The starting design is an antibody Fv that sits mainly against helices of a Complex 1 LYR protein domain-containing protein from Chloropicon, with its light chain (LC) covering more of the site than its heavy chain (HC). All structures and effects described here are computational predictions, assessed at the binding interface rather than measured.

Target: MASSTQVGHLFRQYMRAAQKFPDVNVREFLKRRGREEFRKHANETDGTKLKKIITEGEKSIAMIERTSLVYGIYAPKHPSVLMK

Starting design: VH: EVQLQESGPSLVKPSQTLSLTCSVTGDKSSSKVFSWIRKFPGNKLEYMGYIGKRGEIYYHPSLKSRISITRDTSKNQHYLQLSSVTTEDTATYYCANFPRMYWGEGTLVTVSA VL: DIVLTQSPATLSVTPGDSVSLSCRASQSVDFFLHWYQQKSHESPRLLIKYAFFLDSGIPSRFSGSGSGTDFTLSINSVETEDFGMYFCQQVETFELTFGGGTKLEIK

Numbering is sequential along each chain, and residues without an HC or LC label belong to the target. LC Phe31 and LC Phe32 cover a largely hydrophobic patch that includes Phe21, Val26, Phe29, Leu30 and Met63. LC Asp30 pairs with Arg33 and LC Glu92 with Arg66, while the HC loops meet Ile73 through Pro76. Each mutant is compared with the reference, the best design up to that point.

The first mutant changes LC Phe94, which rests on Leu69, Val70 and Ile73 from CDR-L3, to Tyr. This is predicted to impair binding. The new ring meets Arg66 and Val70 but leaves Leu69 and Ile73, suggesting that a hydroxyl suits this aliphatic patch poorly.

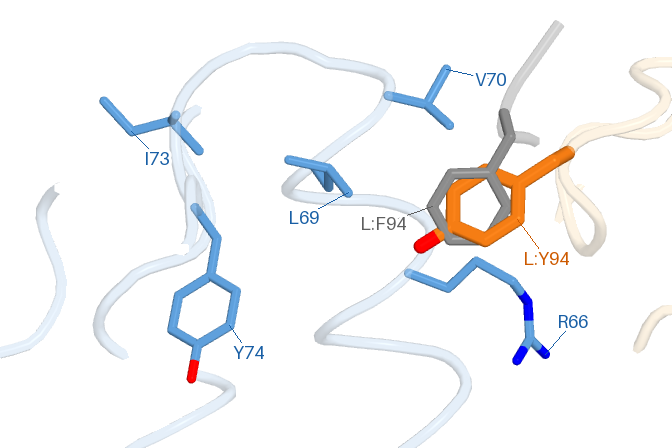
LC Phe94 to Tyr near Arg66, Leu69, Val70, Ile73 and Tyr74, with the old side chain gray, the new one orange and target residues blue. Each close-up shows one of several predicted models, with close polar atoms joined by dashes; the description keeps to bonds found in a majority of the models.

HC Tyr50, lying against Ile73 in CDR-H2, is changed to Trp. The substitution is expected to reduce affinity. The pose shifts and the indole contacts Met83 instead, perhaps because it is too bulky for the original site.

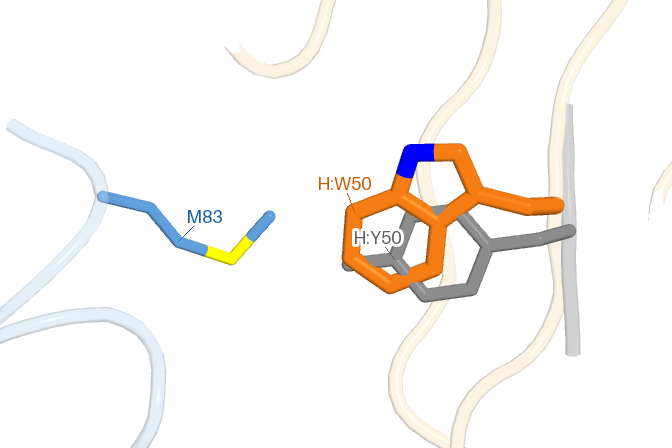
HC Tyr50 to Trp near Met83, with the old binder superimposed on the new pose.

LC Thr93 to Asn alters a CDR-L3 residue that only grazes Val70. It is predicted to be helpful, and the mutant becomes the reference. Asn itself just brushes Arg66 and Val70, but in the shifted pose LC Lys49 forms a salt bridge with Asp23 and LC Tyr50 reaches Phe21. Both contacts also appeared with LC Phe94 to Tyr, so they cannot fully explain the gain.

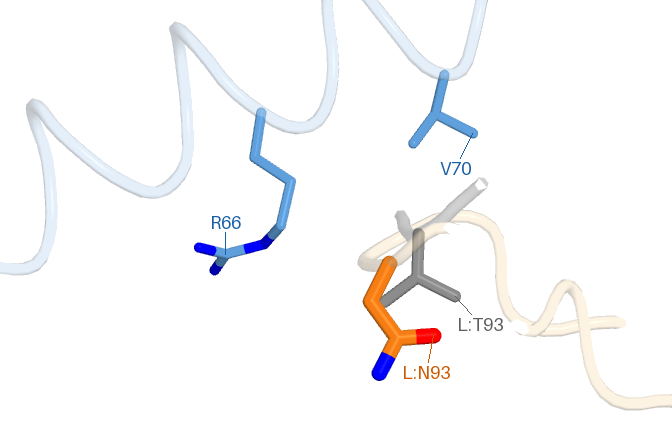
LC Thr93 to Asn beside Arg66 and Val70.

LC Val91, in light contact with Thr67 and Val70, is replaced by Gly. The change is predicted to impair binding severely. Gly makes no lasting contact, the pose moves, and LC Glu92 loses a backbone hydrogen bond to Arg66. Val may support the shape of CDR-L3, which flexible Gly would do less well.

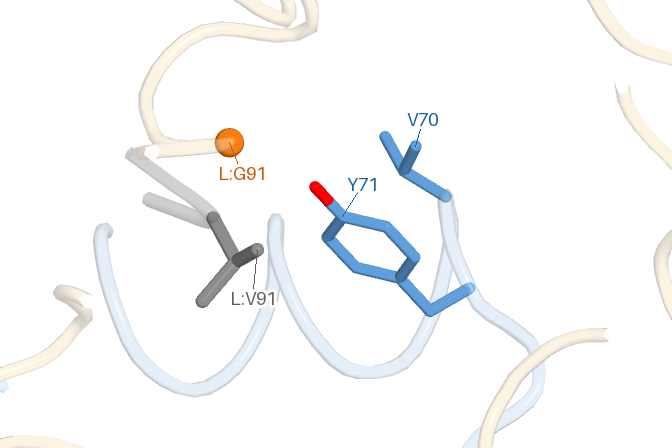
LC Val91 to Gly near Val70 and Tyr71.

LC Asn93, at the fringe of Arg66 and Val70, is next changed to Tyr. This is predicted to be harmful. The ring lies against Arg66, but the binder shifts and the LC Glu92 backbone hydrogen bond again disappears, possibly a cost of accommodating the larger residue.

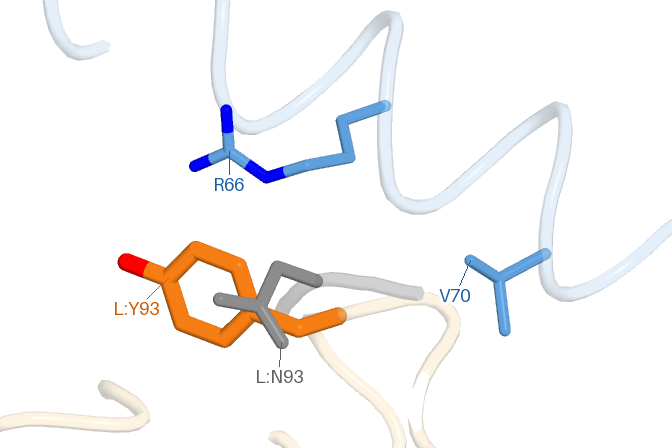
LC Asn93 to Tyr beside Arg66 and Val70.

In CDR-L2, LC Tyr50 contacts Phe21, Val26 and Tyr71. Changing it to Pro is predicted to be harmless but no improvement, so the reference stands. Pro retains only Val26. New packing of LC Phe32 on Val26 and HC Val33 on Ile73 may compensate.

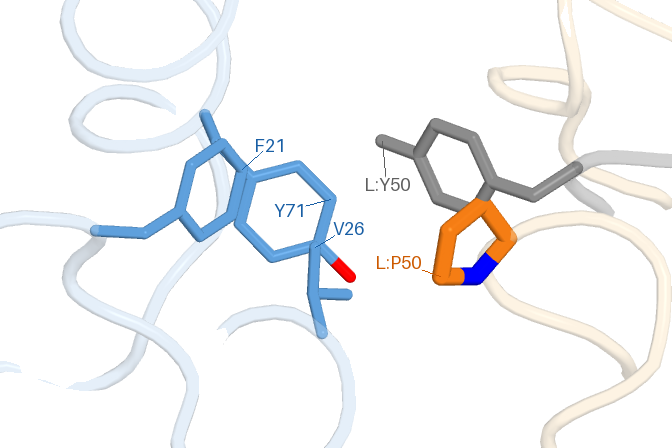
LC Tyr50 to Pro among Phe21, Val26 and Tyr71.

The next mutant combines LC Tyr50 to Lys, at that same site, with HC Lys32 to Ser, at a CDR-H1 position lacking stable contact. Together they are expected to reduce affinity sharply. No reliable pose emerges. A charge among Phe21, Val26 and Tyr71 could be costly, but the two effects cannot be separated.

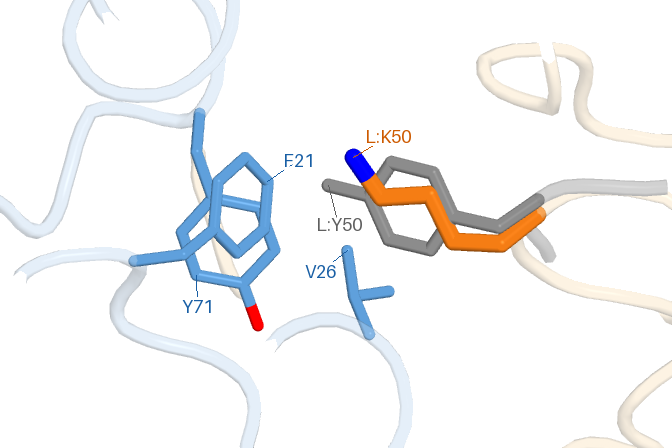
LC Tyr50 to Lys near Phe21, Val26 and Tyr71, with the mutant superimposed on the earlier pose.

LC Tyr50 to Met places a flexible, nonpolar chain where the ring met those residues. It is predicted to be very harmful. Met keeps the same partners, so the contacts do not explain the loss. Since Pro is tolerated, rigidity may matter more here than aromaticity.

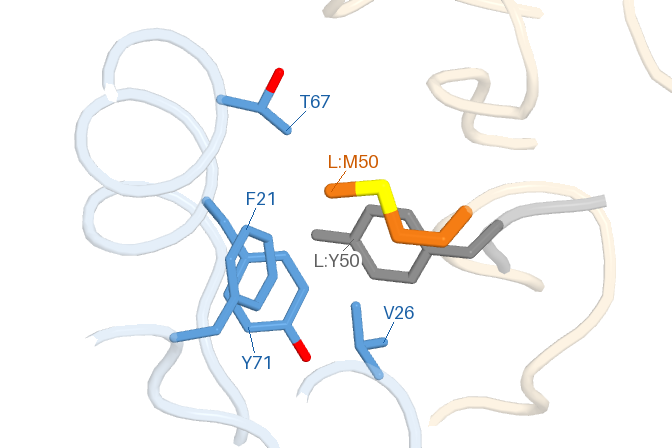
LC Tyr50 to Met among Phe21, Val26, Thr67 and Tyr71.

HC Lys53 to Tyr in CDR-H2 is combined with HC Phe98 to Asn and HC Met101 to Phe in CDR-H3. None of the old residues holds a stable contact in the current reference. The set is predicted to improve binding and is carried forward. HC Asn98 packs against Ile73 and Tyr74 and hydrogen-bonds to their backbone, HC Phe101 meets Tyr74, and HC Tyr53 stays unengaged. An amide suits exposed backbone and a ring suits Tyr74, though no substitution can be credited alone.

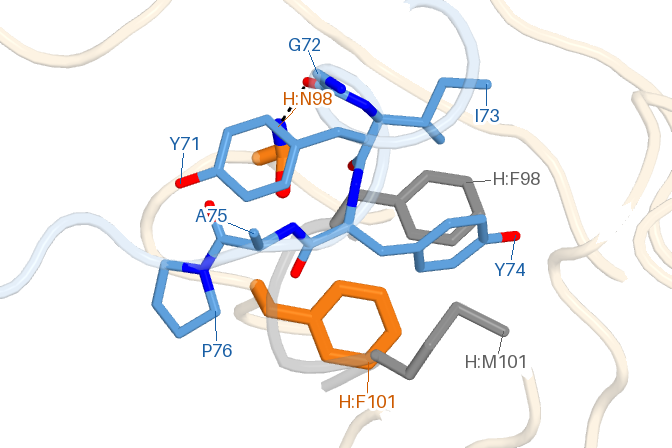
HC Phe98 to Asn and HC Met101 to Phe beside the stretch from Tyr71 to Pro76.

HC Val33, which touches Ile73 from CDR-H1, is shortened to Ala. Predicted binding is essentially unchanged, and the reference is kept. Ala no longer reaches Ile73, and LC Phe94 also leaves it, suggesting that these contacts are dispensable here.

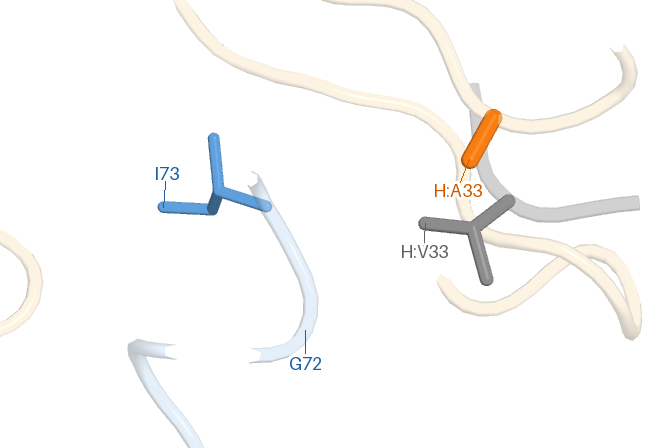
HC Val33 to Ala near Gly72 and Ile73.

Another mutant joins HC Lys28 to Ser, LC Val91 to Gly and LC Glu92 to Tyr. HC Lys28 has no lasting partner and LC Val91 now rests on Tyr74, while LC Glu92 touches Met63 and holds Arg66 by a salt bridge and a backbone hydrogen bond. The combination is expected to reduce affinity. In a shifted pose, LC Tyr92 packs on Met63 and Arg66 and hydrogen-bonds to the latter, while the LC Gly91 backbone bonds to Tyr71. Given its earlier effect, Gly is the likeliest liability.

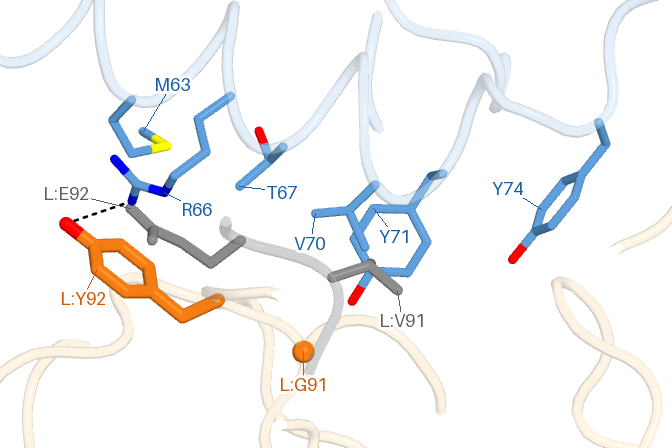
LC Glu92 to Tyr and LC Val91 to Gly near Met63, Arg66, Thr67, Val70, Tyr71 and Tyr74.

HC Phe101 to Leu and LC Phe94 to Tyr replace the rings lying on Tyr74 and on Leu69, Val70 and Ile73, respectively. The pair is predicted to impair binding. Leu loses hold of Tyr74, Tyr only skims Val70, and HC Arg54 approaches the like-charged Lys77. Any of these could contribute.

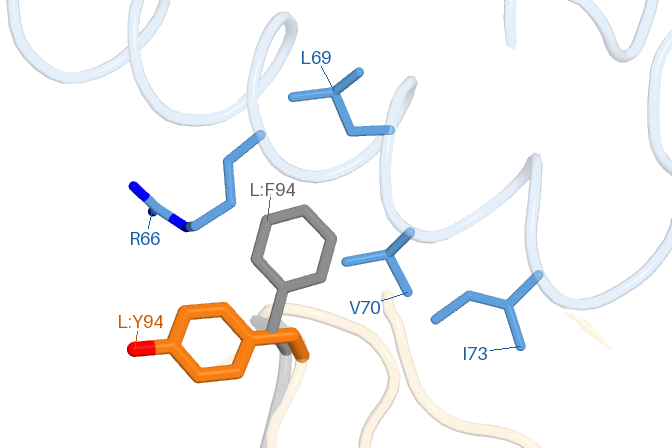
LC Phe94 to Tyr near Arg66, Leu69, Val70 and Ile73.

LC Val91 to Gly is then made alone in this reference, where Val contacts Tyr74. A large drop in affinity is expected. Gly has no stable partner, and as the pose moves, HC Tyr50 leaves Ile73 and LC Phe32 leaves Phe21, again consistent with Val supporting the loop.

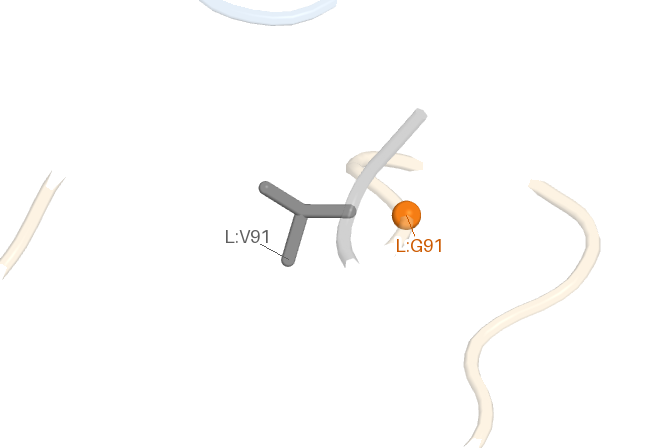
LC Val91 to Gly, with the old binder superimposed on the new pose and no target residue close enough to draw.

LC Asp55 to Tyr, at a noncontacting CDR-L2 position, is paired with LC Glu92 to Tyr, at the site facing Met63 and Arg66. This mutant is expected to enhance affinity and becomes the reference. LC Tyr92 gives up the salt bridge but keeps the backbone hydrogen bond and packs on both residues, as suits a ring beside methionine and arginine. LC Tyr55 remains unengaged, while LC Tyr50 gains Asp23. The share of each substitution is unresolved.

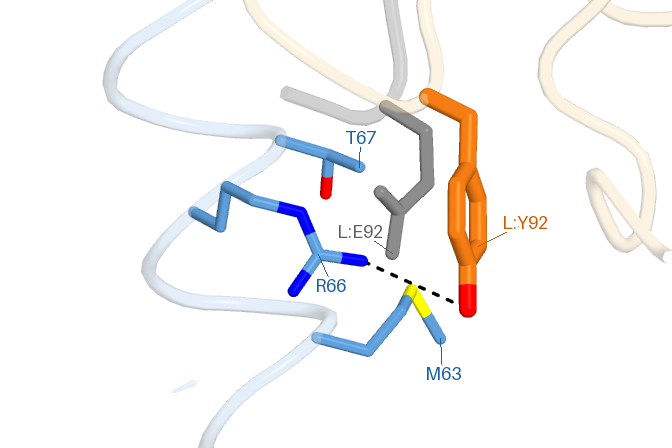
LC Glu92 to Tyr beside Met63, Arg66 and Thr67.

LC Val91 to Gly is combined with LC Phe94 to Leu. Here Val grazes Thr67 and Val70, and Phe covers Leu69 and Val70. The result is predicted to be strongly harmful. The pose shifts and both new residues make only glancing contact. Gly could account for the loss by itself, leaving the effect of Leu uncertain.

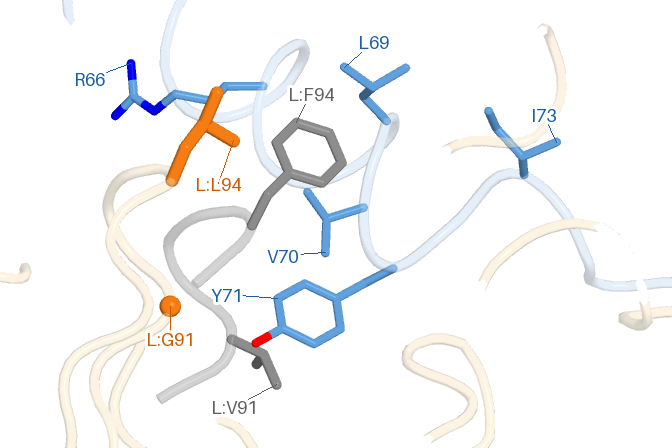
LC Phe94 to Leu and LC Val91 to Gly near Arg66, Leu69, Val70, Tyr71 and Ile73.

The best design overall carries HC Lys53 to Tyr, HC Phe98 to Asn, HC Met101 to Phe, LC Asp55 to Tyr, LC Glu92 to Tyr and LC Thr93 to Asn. Its interface is modelled with confidence, and it is predicted to bind far better than the starting design.

Final design: VH: EVQLQESGPSLVKPSQTLSLTCSVTGDKSSSKVFSWIRKFPGNKLEYMGYIGYRGEIYYHPSLKSRISITRDTSKNQHYLQLSSVTTEDTATYYCANNPRFYWGEGTLVTVSA VL: DIVLTQSPATLSVTPGDSVSLSCRASQSVDFFLHWYQQKSHESPRLLIKYAFFLYSGIPSRFSGSGSGTDFTLSINSVETEDFGMYFCQQVYNFELTFGGGTKLEIK

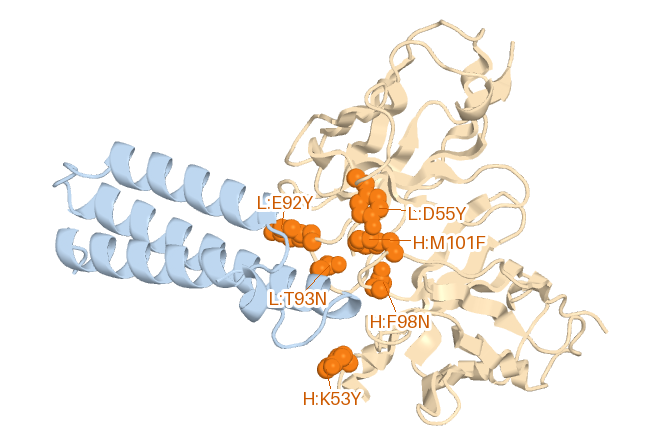
The final complex, with the target pale blue, the binder pale orange and side chains that differ from the start as orange spheres.

Against this target, the predictions favor broad aromatic packing flanked by salt bridges. LC Phe31, LC Phe32, LC Tyr50 and LC Phe52 cover the surface around Phe21, Val26 and Phe29, while LC Asp30 and LC Lys49 complement Arg33 and Asp23, although of these only LC position 50 is varied. In CDR-L3, the favored arrangement is Val at 91, Tyr at 92 against Met63 and Arg66, a small amide at 93, and Phe at 94 on Leu69 and Val70. HC Tyr50, HC Asn98 and HC Pro99 hold Ile73 through Ala75. The predictions disfavor Gly at LC 91, Tyr at LC 93 or 94, Trp at HC 50, and Met or possibly Lys at LC 50.